Q: The target is a GyrI-like small molecule binding domain-containing protein from Maribellus.

Target sequence: MKKIDFKKEYKELFRQSDKKVSYIVSPELNYLTIEGKGHPEKNTGFEQKIGALYGVAYTLKFMFKNPDFQPPEYFDFVIPPMETFWYMNDCDGFDVNRPNDWRWTLLLMQAGYITPPHIEHAKNELIKKGKTNDFTKDLQLKKIKEEKAVQLLHIGPYNQVGETVEKLMKELESKGLEPYGKYREIYLNDSRRVPPEKLKTICRLPFRESL

Starting binder: MIDDDERFNLRRLLKLLLIFAEQAGDRGFYQAARAYNVNDDQFDEEDREYLLVVAEEFLDFLENFDDDDDNFDIDREDARRMRRAIRKLADKLR

Co-folded model of the target and the binder:
């Protein structure tokens, strides 16, 4: 049985030029999520939460190898790129100079047939086996829709995404639009082995019409 | 229950998964595998079945690899080498 690849099913969300801004609409999609606060590198649990996220995702794939556990509309799928919302609770923008106040939500897209009971079962299996960490219990399944967003591919170090976001901001301003909602990043490759100059991140900025 | 030969090959599979997932620059496969300790002598049947699922997912990734897609830090020859090594161990564990 061929696996569904969400990058190919939702090409407008995952295929992006680094030169031309795209306007996108995301349907309501299913996401395994976990929230956090503060700088990723300062004892915020960022790496452990990534581990919990993928631990549950692969446990689900293991569970669904049993046909008796498969939901009626089951299909196998490739685990898609991880995404992150970045935001602040006390303002509409994001202040790079206030890392202790950063808020973030890690996201991993799931097939629509996955339900909260499936997630709870996978969590319980991981906890029972002792093959997870304390953050696994905090994972939640959420449906998320984005009606209006712009996006652009960033090629380069993560600390330079501000340049790409600035291009998105100028695009919106030129059209009488303004940012509205949570800034999102989609990581097309993994920073552990990829040189910073080759990192590929889709920067996505929801918007609304200006006054 | 798994026997000594299966345990030996399962450790080797886990070691290769950790090394190759890191070389490929794929966070998901690395995270899925690193829950296990390479030196652990306490693998059971469910551990084998789980790690075989992770291995099959990684094999599928490597078989569908497109080296024209510069999202990954490996080339097609690397992918073929990794596939051969992983498949050989996975076949012994089935």
């Amino acid at each position: 049985m061929k696996k569904i690849d969400f990058k190919k099913e939702y090409k407008e969300l995952f295929r992006q030029s680094d030169k031309k801004v795209s306007y996108i609409v995301s349907p309501e999609l299913n996401y395994l999520t976990i929230e956090g606060k503060g700088h990723p590198e300062k004892n915020t649990g960022f790496e452990q939460k990534i581990g919990a996220l993928y631990g549950v995702a692969y446990t689900l794939k293991f569970m669904f190898k049993n046909p008796d556990f498969q939901p009626p509309e089951y299909f196998d799928f490739v685990i898609p790129p991880m995404e992150t919302f970045w935001y602040m609770n006390d303002c509409d923008g994001f202040d790079v100079n206030r890392p202790n106040d950063w808020r973030w939500t890690l996201l991993l897209m799931q097939a629509g047939y996955i339900t909260p009971p499936h997630i709870e079962h996978a969590k319980n299996e991981l906890i029972k086996k002792g093959k997870t960490n304390d953050f696994t219990k905090d994972l939640q399944l959420k449906k998320i829709k984005e009606e209006k967003a712009v996006q652009l591919l960033h090629i380069g170090p993560y600390n330079q995404v501000g340049e790409t976001v600035e291009k998105l901001m100028k695009e919106l301003e030129s059209k009488g639009l303004e940012p509205y909602g949570k800034y999102r990043e989609i990581y097309l490759n993994d920073s552990r082995r990829v040189p910073p100059e080759k990192l590929k991140t889709i920067c996505r900025l929801p918007f609304r019409e200006s006054l | 229950m798994i026997d000594d030969d299966e345990r030996f090959n399962l450790r080797r599979l886990l070691k290769l998964l950790l090394i190759f997932a890191e070389q490929a620059g794929d966070r998901g496969f690395y995270q899925a595998a690193r829950a296990y300790n390479v030196n652990d002598d306490q693998f059971d049947e469910e551990d084998r079945e789980y790690l075989l699922v992770v291995a099959e997912e990684f094999l599928d990734f490597l078989e569908n690899f497109d080296d024209d897609d510069d999202n990954f830090d490996i080339d097609r020859e690397d992918a073929r080498r990794m596939r051969r090594a992983i498949r050989k161990l996975a076949d012994k564990l089935r």

A: All structures and binding changes here are computed, and none has been confirmed by measurement.

Q: In the first round, does D26S in the binder compromise binding relative to the starting design?

A: No, it is predicted to match it, so the start remains the current lead. The loop aspartate only grazes target D190, and serine makes no lasting contact, so there is probably little to lose.

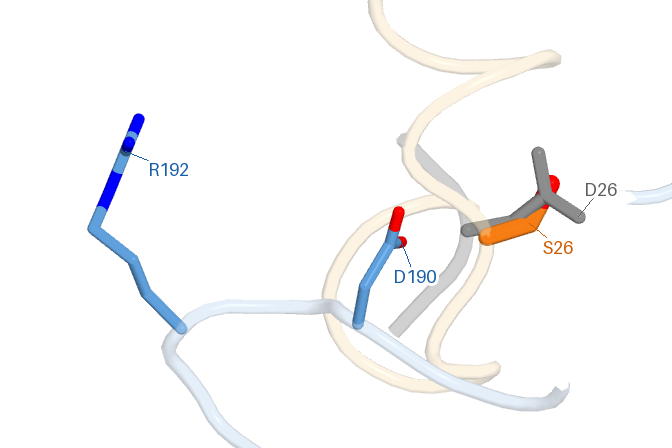
D26S near target D190 and R192, with the old side chain in gray, the new one in orange and target residues in blue. Dashes in these pictures mark polar contacts in a single prediction; a bond that most other predictions lack is treated as absent in the text.

Q: What is the expected outcome of D47S relative to the current lead?

A: Binding is likely impaired. Binder D47, in helix 3, forms a salt bridge with target K129, whereas serine merely brushes target K131. Binder Y36 also loses its hydrogen bond to K129. Binder E46 picks up a salt bridge to that lysine, apparently without making up the loss.

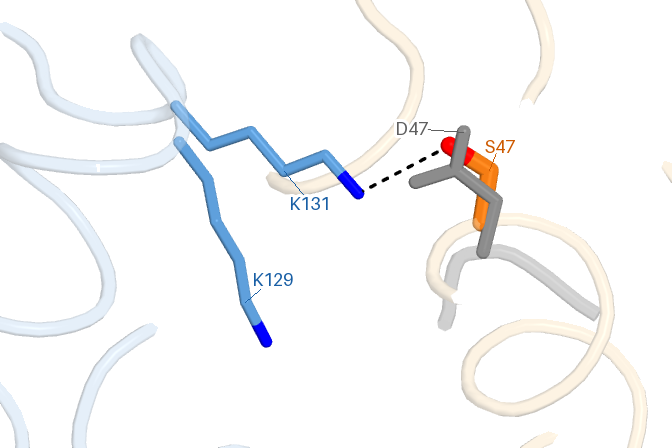
D47S with target K129 and K131.

Q: Is binding lower or higher after A32I?

A: Neither; it is predicted to be essentially the same, and alanine stays. Both side chains rest against target Y58 from helix 2. The site seems to accept a larger hydrophobic group without rewarding it.

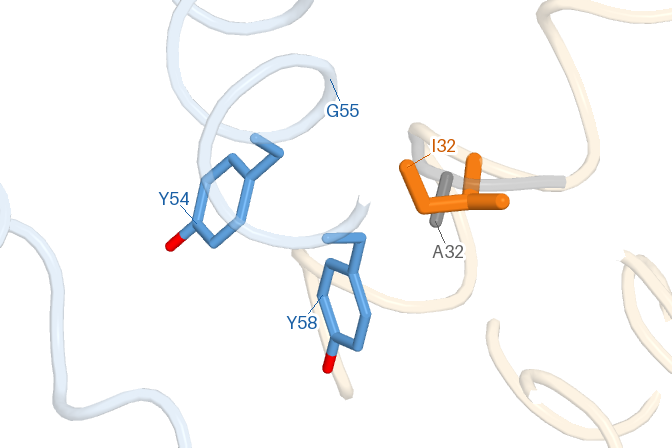
A32I with target Y54, G55 and Y58.

Q: Does binding get worse or better with Q31I?

A: Much worse, most likely. Binder Q31, in helix 2, lies against target I50, G51 and Y54, and with isoleucine no reliable bound arrangement emerges. A side chain branched close to its backbone may fit this surface poorly compared with slender, flexible glutamine.

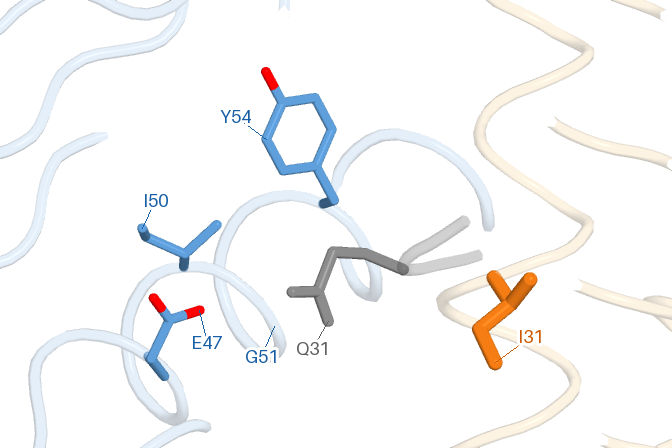
Q31I with target E47, I50, G51 and Y54.

Q: Does E46F raise, lower or preserve binding?

A: It raises predicted binding and joins the current lead. The glutamate in helix 3 sits near the like charge of target E125, while phenylalanine packs against target F62 and K129. Relieving repulsion and adding nonpolar contact plausibly both help. Binder Q31 also gains a hydrogen bond to target E47, and binder Y36 trades its bond to target K129 for one to T59, though binder D40 and D47 lose their salt bridges.

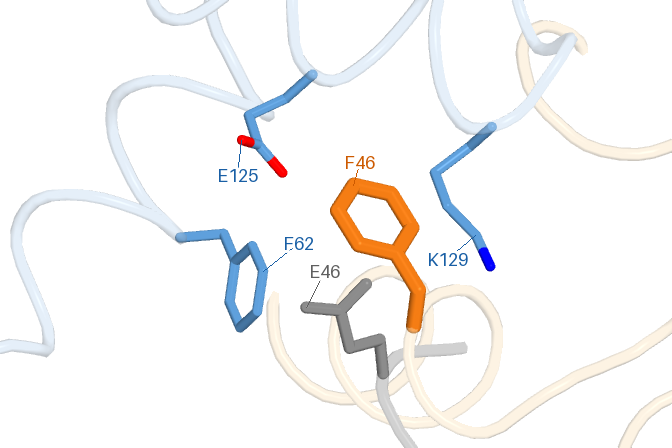
E46F with target F62, E125 and K129.

Q: Does Y30D compromise binding relative to this new lead?

A: Yes, severely, in the prediction: the complex can no longer be modelled with confidence. Binder Y30, in helix 2, lies against target R192. Aspartate could in principle pair with arginine, but it probably cannot replace the broad face of the ring.

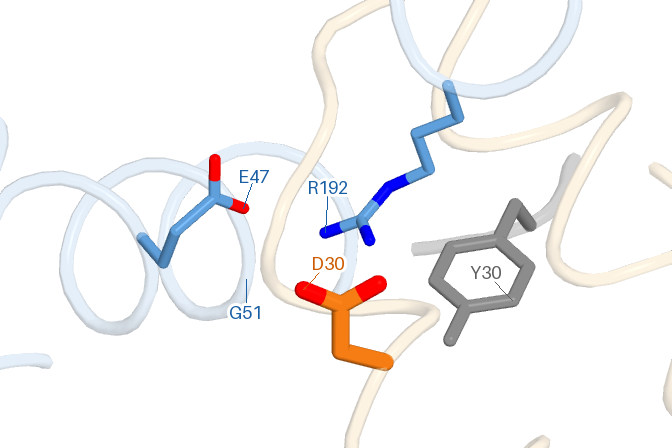
Y30D, overlaid on the earlier design's pose, with target E47, G51 and R192.

Q: And the expected outcome of Y30R?

A: Binding is likely impaired, though less drastically. The arginine forms a salt bridge with target E47, but puts a positive charge beside target R192, where tyrosine packs. With neither charge serving well, the ring looks important.

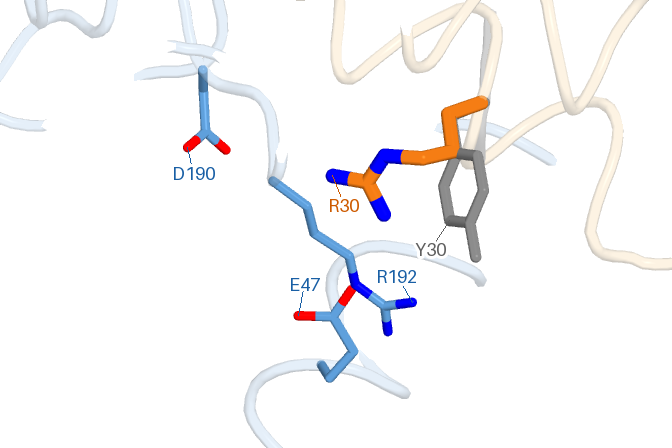
Y30R with target E47, D190 and R192.

Q: Is binding lower or higher after E49G?

A: Higher, as computed, so the current lead becomes E46F+E49G. The glutamate in helix 3 leans on target F62, which glycine hardly reaches. Binder F46 gains contact with target E125, while binder Y36 loses its bond to target T59. Removing the side chain may let F46 settle, but the contacts do not fully explain the gain.

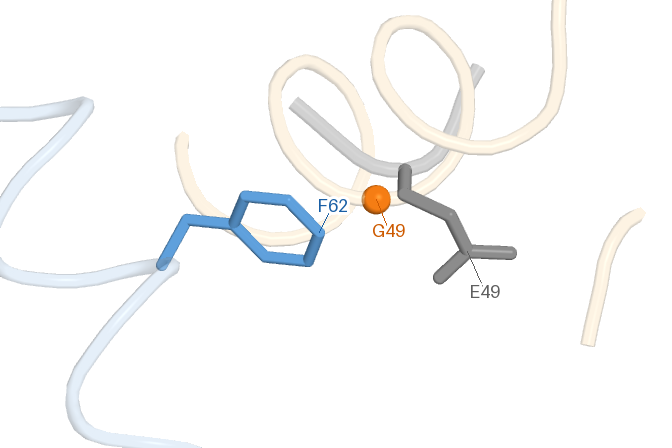
E49G with target F62.

Q: Does binding get worse or better with E57N?

A: Better, most likely, and it is carried forward. Binder E57, in helix 3, forms salt bridges with target K3 and K61 but also sits near target D76. Asparagine keeps the packing on target Y58 and hydrogen-bonds to K61, while binder E56 gains a salt bridge with target K65. A neutral polar group may suit this patch of mixed charges better.

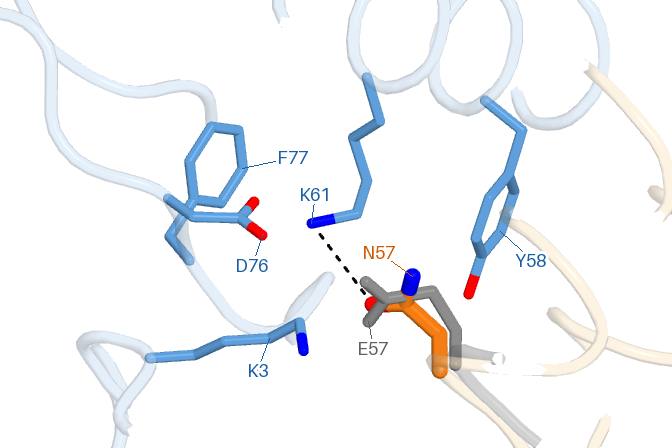
E57N with target K3, Y58, K61, D76 and F77.

Q: Does G28Q raise, lower or preserve binding?

A: It is predicted to preserve it, and glycine stays. From helix 2, glycine only skims target Y54 and Y58. Glutamine packs against target Y54 and I79 and hydrogen-bonds to Y58 and the I79 backbone. The cost of immobilizing a flexible polar side chain may cancel those gains.

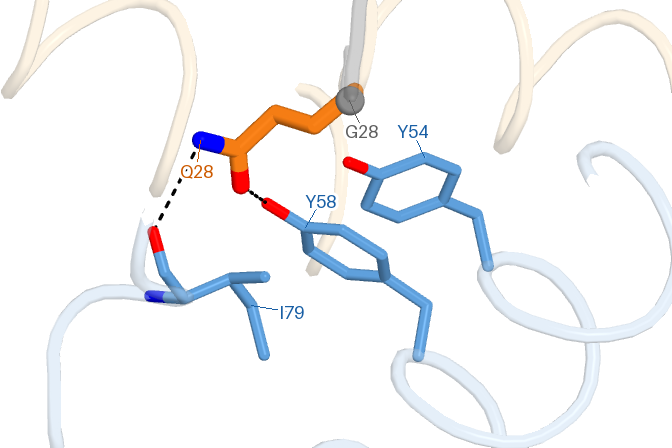
G28Q with target Y54, Y58 and I79.

Q: Does Y50E compromise binding?

A: Yes, it is expected to weaken it greatly, and no dependable pose is found. Binder Y50, in helix 3, packs against target Y58 and T59. Glutamate removes the ring and would presumably bury a charge on a largely nonpolar surface.

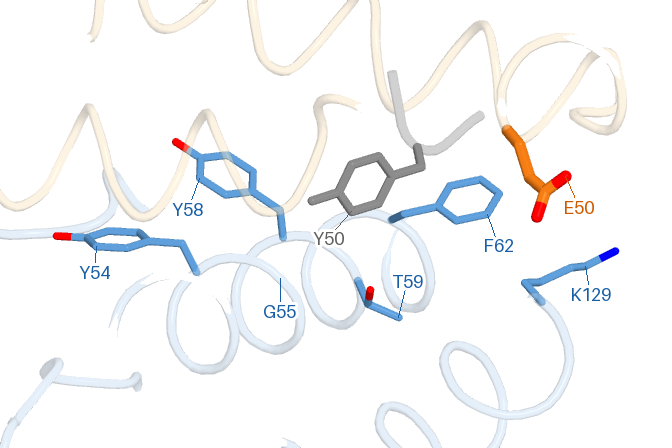
Y50E, overlaid on the earlier design's pose, with target Y54, G55, Y58, T59, F62 and K129.

Q: What is the expected outcome of A32R?

A: Binding is likely much impaired, again with no trustworthy pose. Alanine sits against target Y58, and since isoleucine is tolerated there, the trouble is probably arginine's length or charge.

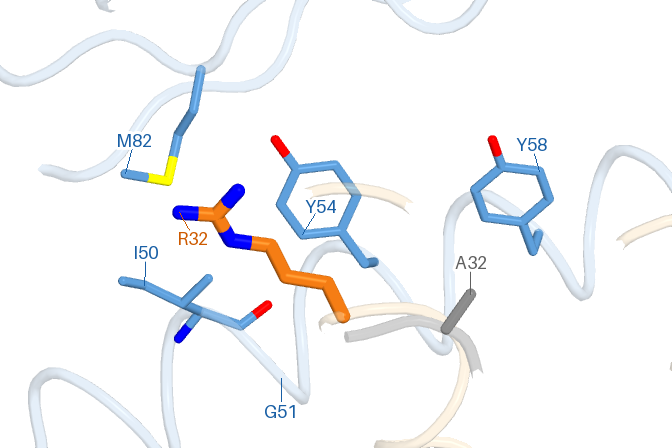
A32R, overlaid on the earlier design's pose, with target I50, G51, Y54, Y58 and M82.

Q: Is binding lower or higher after Y30I?

A: Lower, by prediction. In the current lead, binder Y30 both packs against and hydrogen-bonds to target R192, while isoleucine holds no steady contact. Together with the aspartate and arginine results, this suggests that the site wants tyrosine's ring, and perhaps its hydroxyl, beyond simple hydrophobicity.

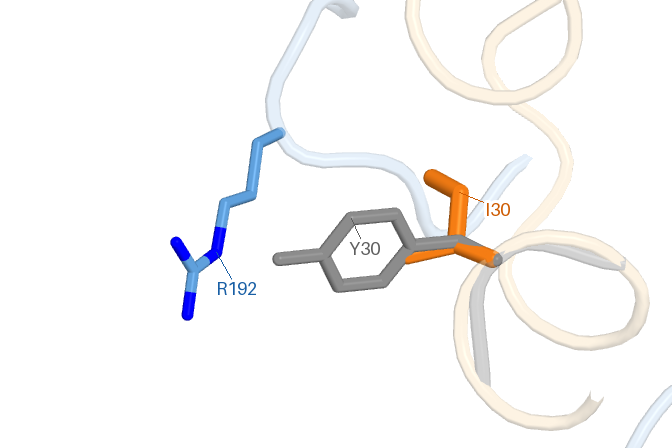
Y30I with target R192.

Q: Does binding get worse or better with E63D?

A: Most likely neither, and the substitution is not kept. Neither acid makes lasting contact with the target from this spot in helix 3, so shortening it probably matters little.

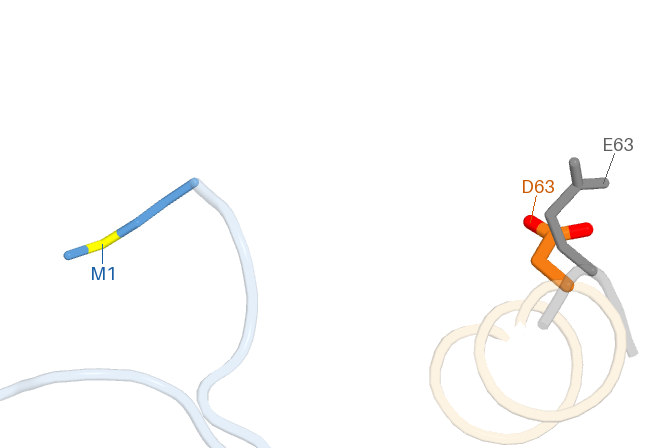
E63D with target M1.

Q: Does V53P raise, lower or preserve binding?

A: It lowers predicted binding sharply. Binder V53 nestles against target K61, F62 and K65, and proline retains only K61. Proline also lacks the backbone hydrogen that a helix needs, so it may distort helix 3, which would fit binder Y50 losing contact with target T59.

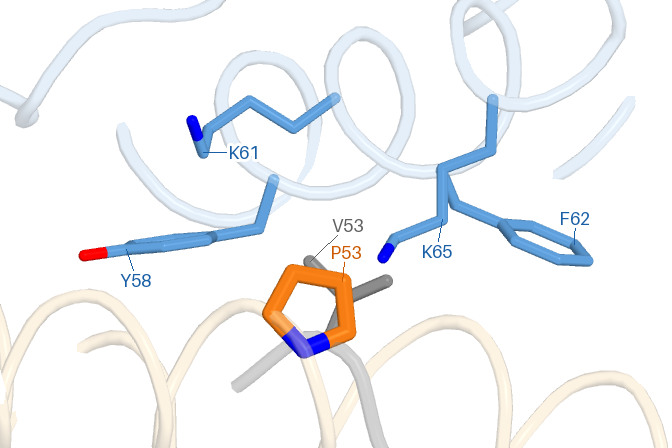
V53P with target Y58, K61, F62 and K65.

Q: Does G49L compromise binding?

A: Yes, it is predicted to. Leucine restores the packing against target F62 that glycine barely makes. Glutamate also touches F62 and also trails glycine, so bulk here seems unhelpful whether charged or not, although the contacts do not show why.

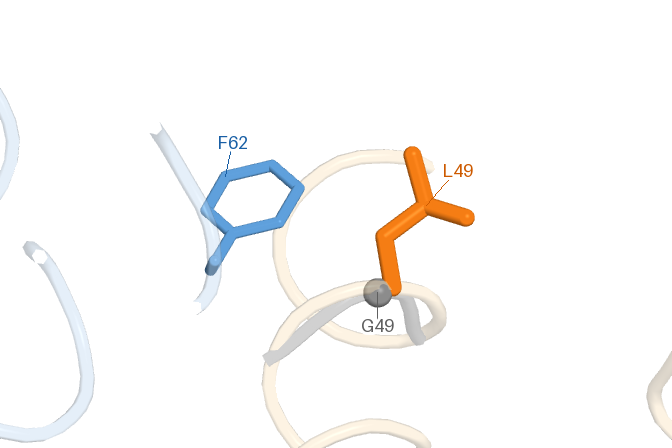
G49L with target F62.

Q: What is the expected outcome of E22Q?

A: Binding is likely comparable, so glutamate stays. Binder E22, in helix 1, forms a salt bridge with target R192 and packs against R193, while glutamine only grazes both. That bridge may be worth little, or be offset by new bonds from binder R27 to target D190 and binder D47 to target K129.

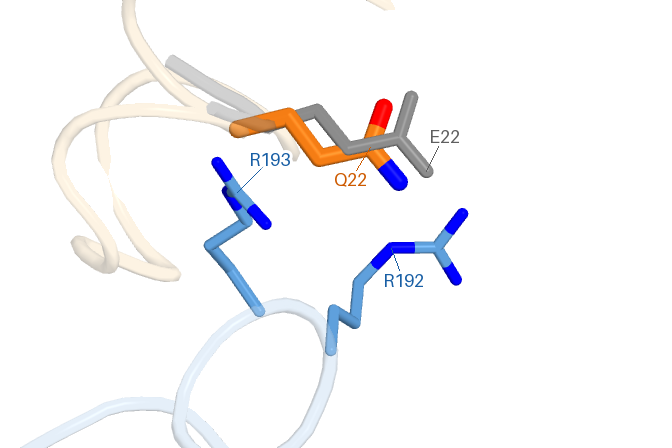
E22Q with target R192 and R193.

Q: Which design is best overall?

A: E46F+E49G+E57N, which is predicted to bind far better than the start, with a confidently modelled interface.

Final binder: MIDDDERFNLRRLLKLLLIFAEQAGDRGFYQAARAYNVNDDQFDEFDRGYLLVVAENFLDFLENFDDDDDNFDIDREDARRMRRAIRKLADKLR

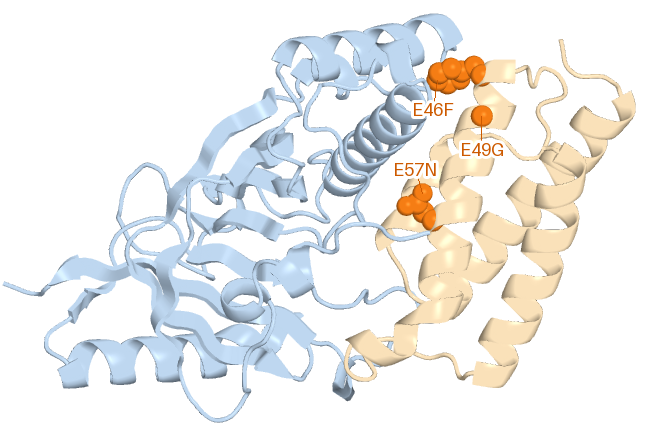
The final complex, with the target in pale blue, the binder in pale orange and side chains that differ from the start as orange spheres.

Q: What does this target want from a binder?

A: The predictions favor covering the target helix that carries Y54, Y58 and F62 with uncharged side chains: on the binder, glutamine at 31, alanine or isoleucine at 32, phenylalanine at 46, tyrosine at 50 and valine at 53. They also favor tyrosine at binder position 30 against target R192, glycine at 49 and neutral asparagine at 57 beside target K61. Aspartate beats serine at 47, near target K129, though this comparison is made only in the starting design. Binder positions 22, 26, 28 and 63 tolerate the substitutions tried.

They disfavor acids facing target E125 or D76, charges at binder positions 30, 32 and 50, isoleucine at 30 or 31, bulk at 49 and proline within helix 3. Extra contacts alone do not guarantee better predicted binding.